# An antibody Fv against a phage gp6-like head-tail connector protein

The binder covers a largely helical surface of the phage gp6-like head-tail connector protein, where a tyrosine and several leucines form a hydrophobic patch beside an asparagine-rich loop. All structures and outcomes here come from computation, not experiment.

Target: MLDLTRTKSYLQVDFEDDDDFINLLVNASYIYLQNCTGKDFSQINNSLADLFCLALIKECYDNRDLTVAKAGDKLRHVMQSILIQLTYN

Starting Fv: VH: QVQLVQSGAEVKKPGSSVKVSCKASGYNIALHFMNWVRQAPGQGLEWMGEISALLDSAYYNEKFKAKATITADKSTSTAYMELSSLRSEDTAVYYCARLGFNSPDGFDYWGQGTTVTVSS VL: DIQMTQSPSSLSASVGDRVTITCRASQDISKDLNWYQQKPGKAPKLLIYYANNLQSGVPSRFSGSGSGTDFTFTISSLQPEDIATYFCQQSKRLPWTFGGGTKVEIK

This is the structural model for those sequences.
């Protein structure tokens, strides 16, 4: 599961003002992934799950929004491919 | 077939820099974190950092944050690591390594290594 | 950072011997531990992931066990081609950290 420091590095955030919001996004992203896959990736380390959650967190952080529906077309296609892999592996 | 091919050996003087390349083939580099691991002569392995080519951003081991710059180019499927202000203690073999999909992940494919020798 | 203490640092054994290497984590890492083999002049090769799962193509004489902080790697019958340095690596929490290695030689 992602931690705050790793996540902030990938968001390119070097200040602390949004830490509570970023932690909310981290938790929400793993819940979303569990709902999509039927698997709880917050209890196991998986780099593809972490990548999916990072991509989702970045999109939500940049838009200040908790929904994946606003992700761009290219990112949505990659994320759907990742979801299929995580679901059926 | 997954393969990681690194650039050739380098001999450098103190104070210079070096950029090591790692060309990936047989998979989509956007789907895996790429990692850099160093091994000084006769020593163990040290993780230096990772990069996501998908997110175009890196995360560093704090020990190497001022020494290394990790980048990736999706269009050429190549990761890079640049080492700055080289010193004799930077003499090592540098590996790129792909993080696998299994849970928990291991480094399932490694480059052949790039020897960097720093001497006056 | 999670420190990985590996022992012994080196050993010498005969062909056919059972070889045991241990790895201790400075904190609970569950089963998030991998084992690598590095032959002289070569890159490391993943042998075992998640403490006890054999990577595809790895001979069955290699095995791993353990959970929490104490882990064991075993070669049931040492072969000449097993001359290498073996490393554990924790995959619980960044930064990823390796044990100091165990150099295995034939008597």
């Amino acid at each position: 599961m992602l931690d705050l420091t790793r996540t902030k590095s990938y968001l390119q955030v070097d200040f602390e003002d949004d830490d509570d919001f970023i932690n909310l996004l981290v938790n929400a992203s793993y819940i979303y992934l569990q709902n999509c896959t039927g698997k709880d990736f917050s209890q196991i380390n998986n780099s593809l799950a972490d990548l999916f959650c990072l991509a989702l967190i970045k999109e939500c952080y940049d838009n200040r929004d908790l929904t994946v529906a606003k992700a761009g077309d290219k990112l949505r296609h990659v994320m759907q491919s990742i979801l299929i892999q995580l679901t059926y592996n | 077939q997954v393969q990681l091919v690194q650039s050739g050996a380098e001999v450098k003087k103190p104070g210079s820099s070096v950029k090591v390349s790692c060309k990936a083939s047989g998979y989509n580099i956007a789907l895996h974190f790429m990692n850099w691991v160093r091994q000084a002569p006769g020593q163990g392995l040290e993780w230096m950092g990772e990069i996501s080519a998908l997110l175009d951003s890196a995360y560093y081991n704090e020990k190497f944050k001022a020494k290394a710059t990790i980048t990736a180019d999706k269009s050429t499927s190549t990761a890079y690591m640049e080492l700055s202000s080289l010193r004799s203690e930077d003499t090592a073999v540098y590996y790129c390594a792909r993080l696998g999909f299994n849970s928990p992940d291991g480094f399932d494919y490694w480059g052949q290594g790039t020897t960097v020798t720093v001497s006056s | 950072d999670i420190q990985m203490t590996q022992s012994p640092s080196s050993l010498s054994a005969s062909v056919g011997d059972r070889v045991t290497i241990t790895c201790r984590a400075s904190q609970d890492i569950s089963k998030d531990l991998n084992w690598y083999q590095q032959k002289p002049g070569k890159a490391p090769k993943l042998l075992i992931y998640y403490a006890n799962n054999l990577q595809s193509g790895v001979p069955s004489r290699f095995s791993g066990s353990g959970s929490g902080t104490d882990f064991t790697f075993t070669i049931s019958s040492l072969q000449p081609e097993d001359i290498a340095t073996y490393f554990c690596q924790q995959s619980k929490r960044l930064p990823w950290t390796f044990g100091g290695g165990t150099k295995v030689e034939i008597k």

Binder residues carry HC (heavy chain) or LC (light chain) and are numbered sequentially along each chain; unprefixed residues belong to the target. Each mutant is built on the template, the best design so far, which changes only where stated.

## The hydrophobic patch and its rim

The first mutant combines HC p.Phe33Tyr and HC p.Phe101Gln. HC Phe33 rests against Tyr10, Ser47, Leu51 and Leu54, while HC Phe101 touches Leu48 and Gln85 and makes a backbone hydrogen bond to Asn46. Predicted affinity falls steeply. No reliable pose emerges; added polarity near the leucines may be responsible.

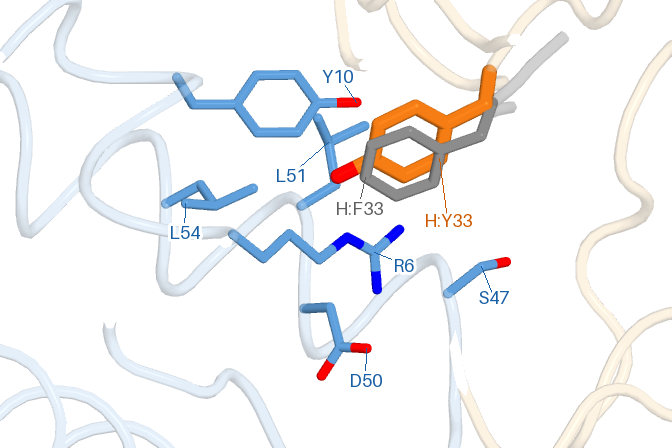
HC p.Phe33Tyr near Tyr10, Ser47, Leu51 and Leu54, with the old side chain gray, the new one orange and target residues blue. Dashes in these pictures mark polar contacts in a single prediction; the text goes by what most predictions agree on, which may be fewer bonds.

HC p.Ser103Arg replaces a serine that grazes Asn45 and Asn46. This variant is predicted to bind about as strongly as the template. The arginine finds no lasting partner, and HC Asp105 loses a hydrogen bond to Ser47 at no evident cost.

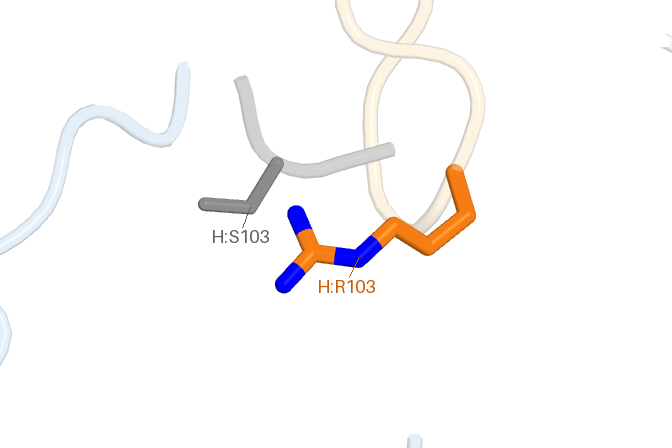
HC p.Ser103Arg, with the old binder laid onto the new pose and no target residue close enough to draw.

HC p.Ala30Thr and HC p.Ser57Val alter an alanine skimming Leu51 and a serine that touches Tyr10 and hydrogen-bonds to the Ser9 backbone. In modelled binding, the pair is a large step backward. The pose is uncertain, though either branched side chain could crowd its site.

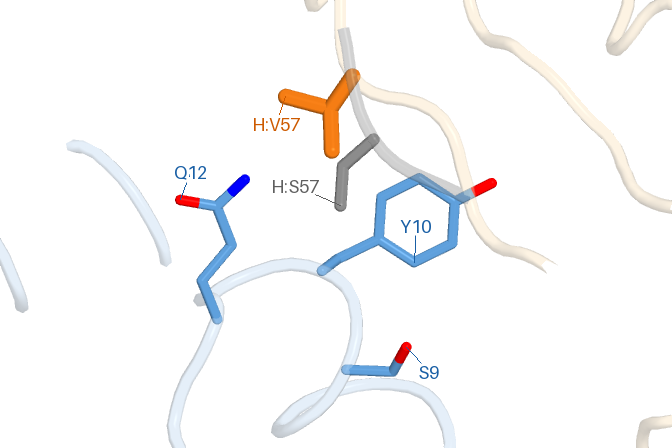
HC p.Ser57Val near Ser9, Tyr10 and Gln12.

Next come HC p.Glu50Trp and HC p.Pro104Met. The glutamate forms a salt bridge with Arg6 and hydrogen-bonds to Tyr10; the proline just reaches Asn45. Computed affinity drops sharply, leaving no dependable pose. Tryptophan cannot supply the salt bridge, and losing proline may also loosen CDR-H3.

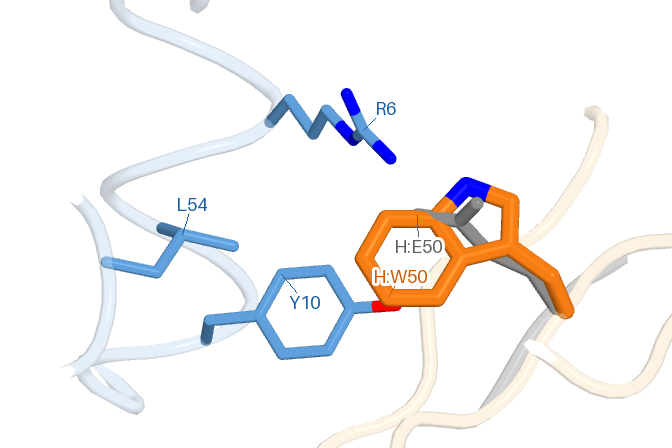
HC p.Glu50Trp near Arg6, Tyr10 and Leu54, with the variant laid onto the earlier pose.

HC p.Tyr59Leu and LC p.Lys92Tyr change a ring lying across Thr5, Arg6, Ser9 and Tyr10, and a lysine brushing Asn45. This mutant is expected to bind far less strongly. Its placement is unresolved, but leucine plausibly covers less of that helix.

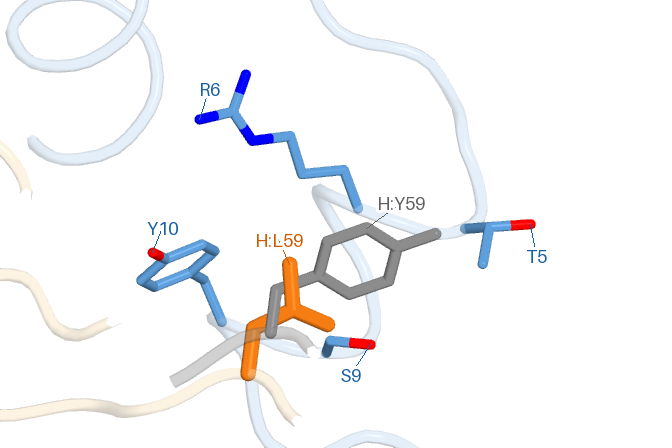
HC p.Tyr59Leu near Thr5, Arg6, Ser9 and Tyr10.

HC p.Phe33Leu and HC p.Ser103Val replace the ring on the hydrophobic patch and the serine near Asn45 and Asn46. For predicted binding, this is a major setback, with no trustworthy pose. Since HC position 103 tolerates arginine, the missing ring is the likelier cause.

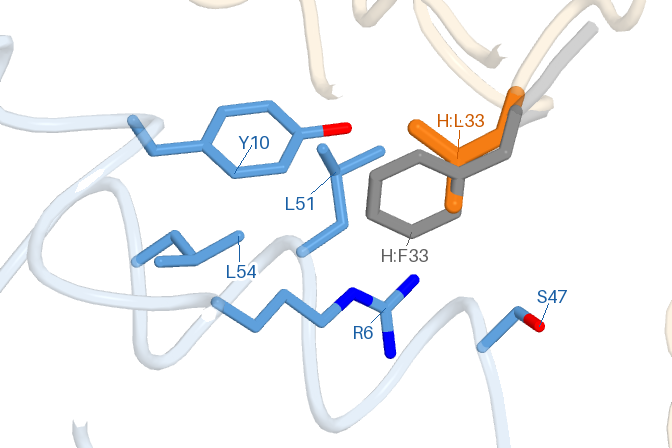
HC p.Phe33Leu near Tyr10, Ser47, Leu51 and Leu54.

HC p.Leu55Ile comes with HC p.Asp56Thr. The leucine nestles among Tyr10, Leu51, Leu54 and Ala55, while the aspartate hardly reaches Gln12. Expected affinity is far lower. Without a settled pose the reason is unclear, though adjacent β-branched residues could distort CDR-H2.

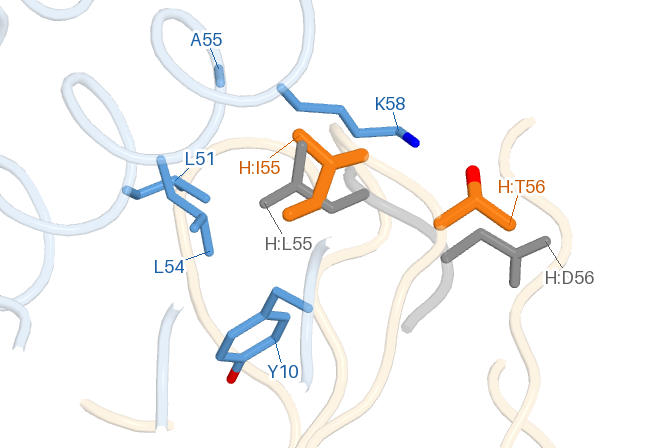
HC p.Leu55Ile and HC p.Asp56Thr near Tyr10, Leu51, Leu54, Ala55 and Lys58.

## The heavy-chain loops at Tyr10 and Ser47

HC p.Ser57Gly and HC p.Gly100Thr change the serine bonded to Ser9 and a glycine whose backbone hydrogen-bonds to Ser47. The variant is predicted to bind more strongly, and becomes the template. HC Gly57 only brushes Tyr10, and HC Thr100 keeps the backbone bond. These contacts do not explain the gain; more favorable loop conformations might.

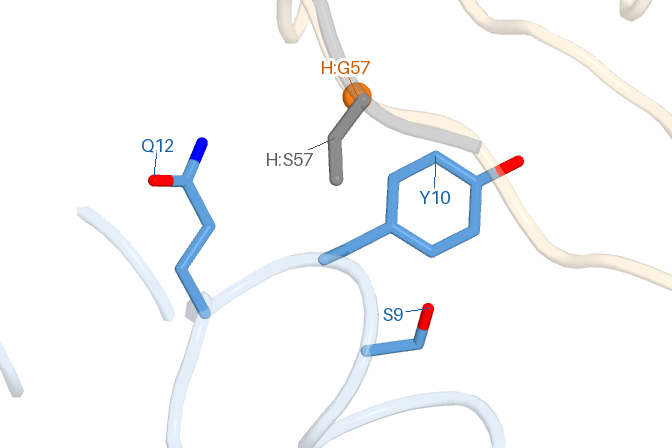
HC p.Ser57Gly near Ser9, Tyr10 and Gln12.

HC p.Leu55Phe and HC p.Ser103Glu replace the leucine on the hydrophobic patch and a serine now resting on Asn46. In modelled binding, this is a step backward. The phenylalanine trades Tyr10 for Lys58, the glutamate meets Ile44, and the HC Asp56 backbone bonds to Gln12. However, HC Phe33 loses Leu54, and HC Leu54 loses Leu51 and Val78, suggesting that the larger ring displaces its neighbors.

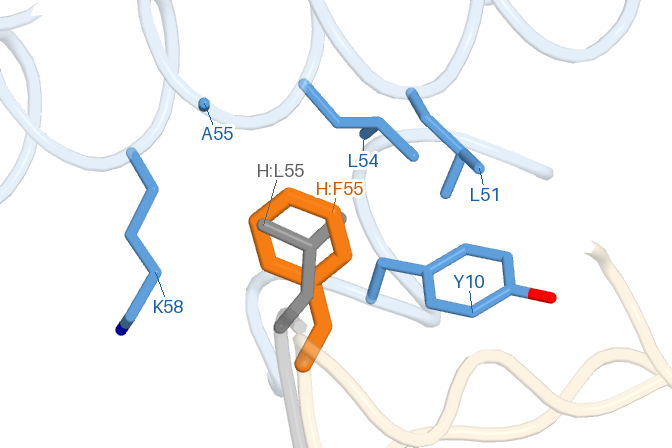
HC p.Leu55Phe near Tyr10, Leu51, Leu54, Ala55 and Lys58.

HC p.Phe33Tyr is now paired with HC p.Phe101Leu, changing the rings on the hydrophobic patch and on Leu48. Predicted affinity plunges, and no credible pose results. Both mutants containing HC Tyr33 fare badly, hinting that its hydroxyl fits poorly, although neither isolates it.

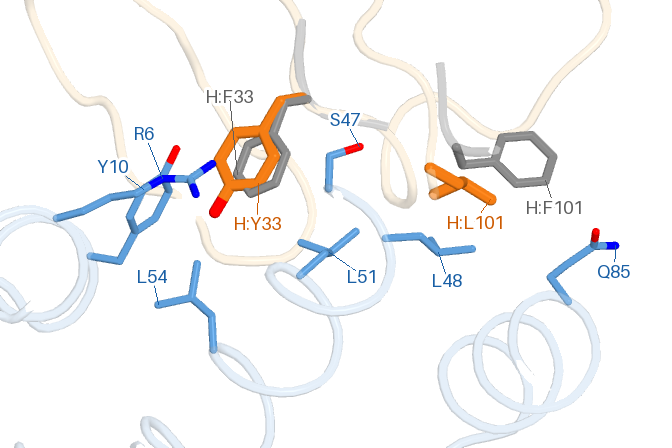
HC p.Phe33Tyr and HC p.Phe101Leu near Tyr10, Leu48, Leu51 and Leu54, with the variant laid onto the earlier pose.

## The asparagine loop and neighboring helices

LC p.Asp32Tyr and LC p.Leu94Met replace an aspartate hydrogen-bonded to Asn45 and a leucine against Arg6. This mutant is expected to bind more tightly, and both mutations are carried forward. The tyrosine lies against Asn45 and bonds to its backbone, while methionine retains Arg6. The added packing may help, but either mutation could contribute.

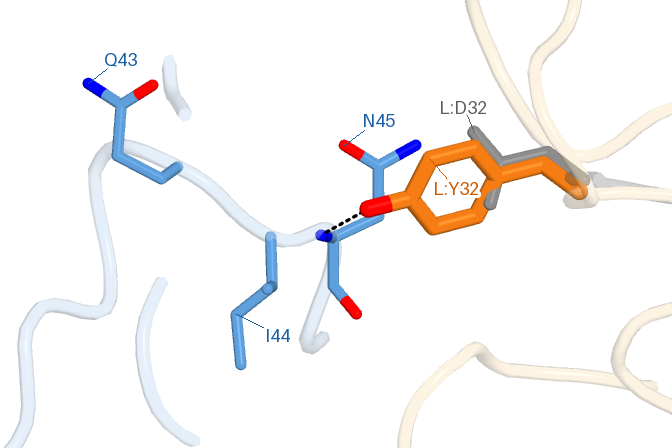
LC p.Asp32Tyr near Gln43, Ile44 and Asn45.

HC p.Phe101Gly removes the ring touching Leu48. In computed binding it is an improvement, and it joins the template. The glycine backbone bonds to Ser47, and HC Asn102 now contacts Leu48 and hydrogen-bonds to Asn46 and the Gln85 backbone. HC Ser103 and HC Asp105 give up packing on Asn46. Glycine seemingly lets CDR-H3 resettle so that its neighbor can engage.

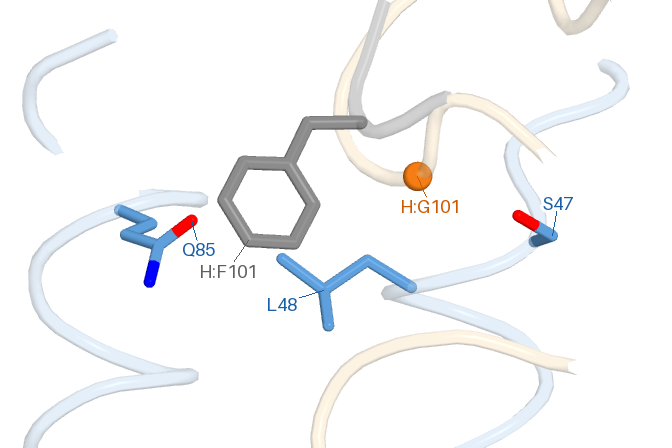
HC p.Phe101Gly near Ser47, Leu48 and Gln85.

HC p.Phe33Leu and HC p.Ser103Asp alter the central ring and the serine skirting Asn45 and Asn46. Predicted affinity goes far down. The leucine reaches only Ser47, and the aspartate remains peripheral. HC Ser52 loses Tyr10, while the HC Gly101 bond to Ser47 and the HC Asn102 bond to Asn46 vanish. Leucine appears too small to span the patch.

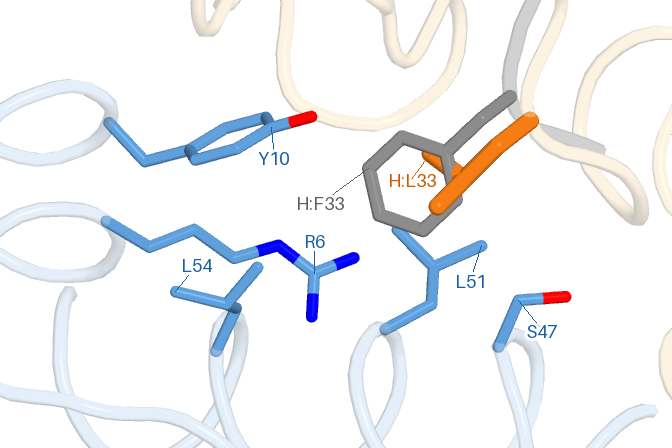
HC p.Phe33Leu near Tyr10, Ser47, Leu51 and Leu54.

HC p.Leu54Ile and HC p.Asn102Asp change a leucine against Leu51 and the asparagine linking Asn46, Leu48, Gln85 and Leu86. The variant is predicted to bind less strongly. Isoleucine scarcely meets Leu51, aspartate merely grazes Gln85 and Asn89, and the HC Ser52 and HC Gly101 contacts disappear. Aspartate lacks the amide donor that a backbone carbonyl needs, which may explain part of the loss.

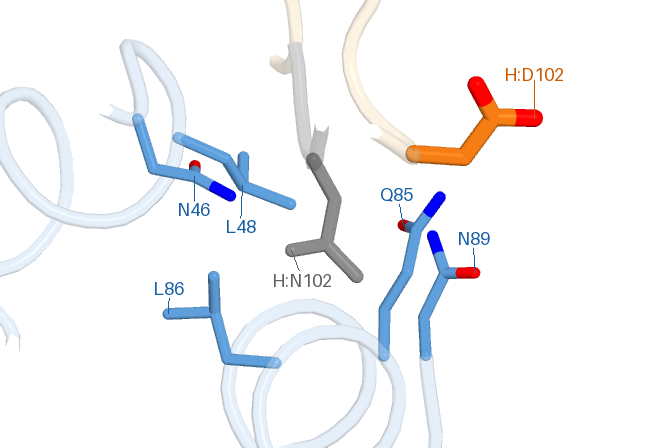
HC p.Asn102Asp near Asn46, Leu48, Gln85, Leu86 and Asn89.

LC p.Arg93Lys changes a residue with no persistent target contact. For expected binding, it is neither a gain nor a loss. Lysine also stays clear of the target and preserves the charge, so the interface presumably sees little difference.

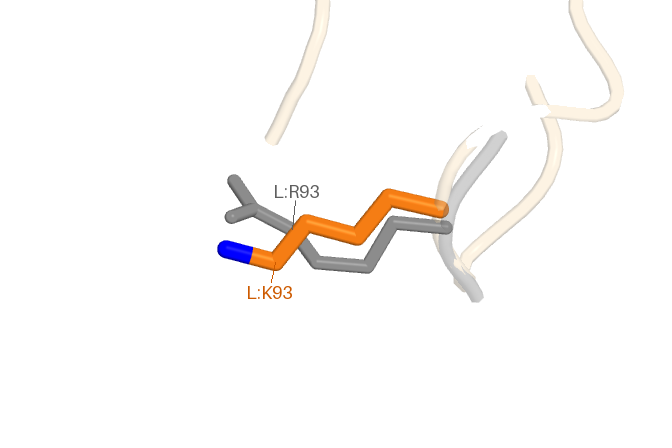
LC p.Arg93Lys, with no target residue close enough to draw.

## Around Tyr10, Leu51 and Ile82

HC p.Leu31Ile and HC p.Ser52Thr replace residues touching Ile82 and Tyr10, respectively. Modelled affinity declines. Isoleucine keeps Ile82, but threonine shifts to Leu51, and HC Leu55 loses Leu51 and Ala55. CDR-H3 gains contacts with Asn46 while dropping the HC Gly101 bond to Ser47. The threonine methyl may compete with HC Leu55 for space.

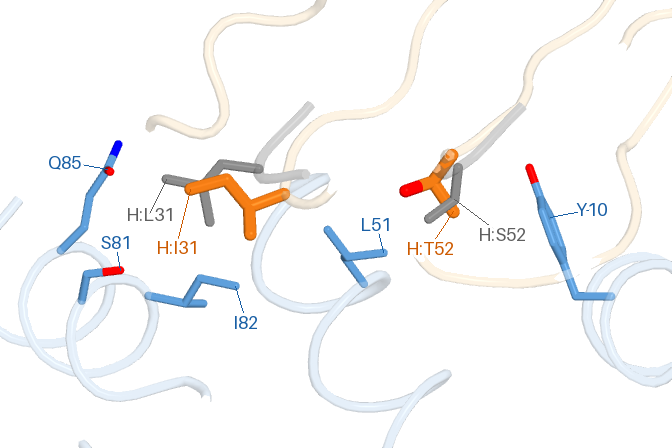
HC p.Leu31Ile and HC p.Ser52Thr near Tyr10, Leu51 and Ile82.

HC p.Ser52Val and HC p.Ala58Thr change the same serine and an alanine whose backbone bonds to Ser9. This mutant is expected to bind more weakly. Valine touches Tyr10 and Leu51, and the Ser9 bond survives, but HC Gly101 loses Ser47 and HC Asn102 loses Asn46 and Leu48. Extra bulk at HC position 52 may again shift the fit.

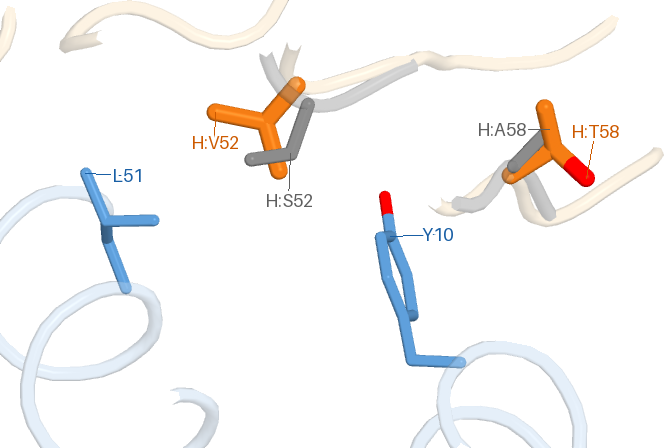
HC p.Ser52Val and HC p.Ala58Thr near Tyr10 and Leu51.

HC p.Leu31Met and HC p.Asn102Trp replace the leucine on Ile82 and the asparagine bonded to Asn46 and Gln85. In predicted binding, the pair loses ground. Methionine adds Ser81 and Gln85, but tryptophan touches only Asn89, and HC Gly101 loses Ser47. The indole is probably too bulky for the asparagine's niche.

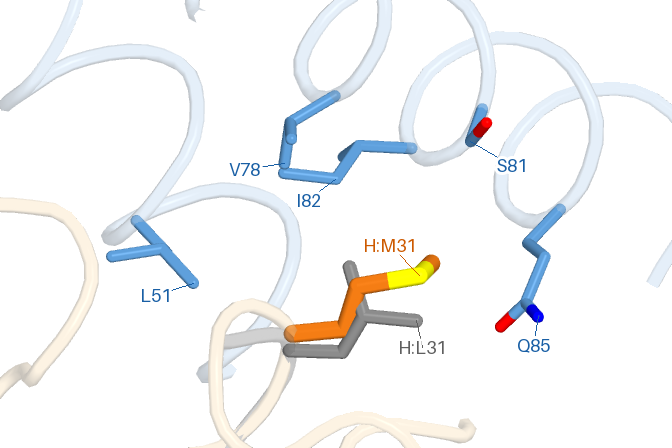
HC p.Leu31Met near Ser81, Ile82 and Gln85.

## What the target wants

The best design carries HC p.Ser57Gly, HC p.Gly100Thr, HC p.Phe101Gly, LC p.Asp32Tyr and LC p.Leu94Met. It is predicted to bind far better than the starting Fv, with a confidently modelled interface.

Final Fv: VH: QVQLVQSGAEVKKPGSSVKVSCKASGYNIALHFMNWVRQAPGQGLEWMGEISALLDGAYYNEKFKAKATITADKSTSTAYMELSSLRSEDTAVYYCARLTGNSPDGFDYWGQGTTVTVSS VL: DIQMTQSPSSLSASVGDRVTITCRASQDISKYLNWYQQKPGKAPKLLIYYANNLQSGVPSRFSGSGSGTDFTFTISSLQPEDIATYFCQQSKRMPWTFGGGTKVEIK

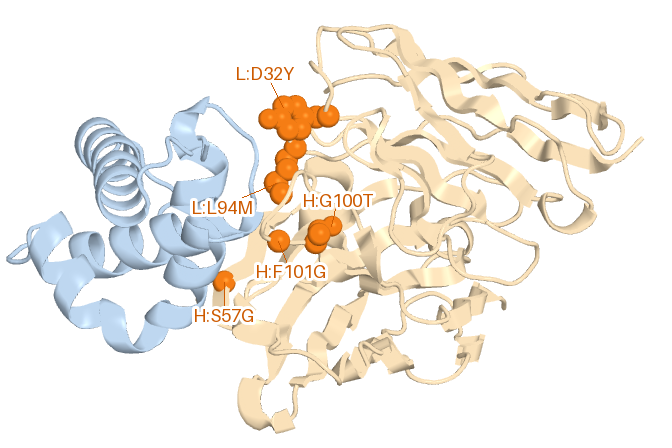
The final complex, with the target pale blue, the binder pale orange and side chains that differ from the start as orange spheres.

On the Tyr10, Leu51 and Leu54 patch, the predictions favor HC Phe33 and HC Leu55 beside a small HC Ser52, with HC Leu54 and HC Leu31 covering Leu51 and Ile82. At Arg6 and Tyr10, they favor acidic HC Glu50 and aromatic HC Tyr59. Asn45 suits the ring of LC Tyr32, supported by backbone bonds from LC Ser91 and LC Lys92. Around Asn46, Ser47 and Gln85, they favor flexible HC Gly101, the neutral amide of HC Asn102 and hydrogen bonds from HC Asp105.

They disfavor tyrosine or leucine at HC position 33, β-branching at HC positions 52 and 55, a ring at HC position 55, and charge or bulk at HC position 102. These cautions rest on paired mutations, so each attribution remains an inference.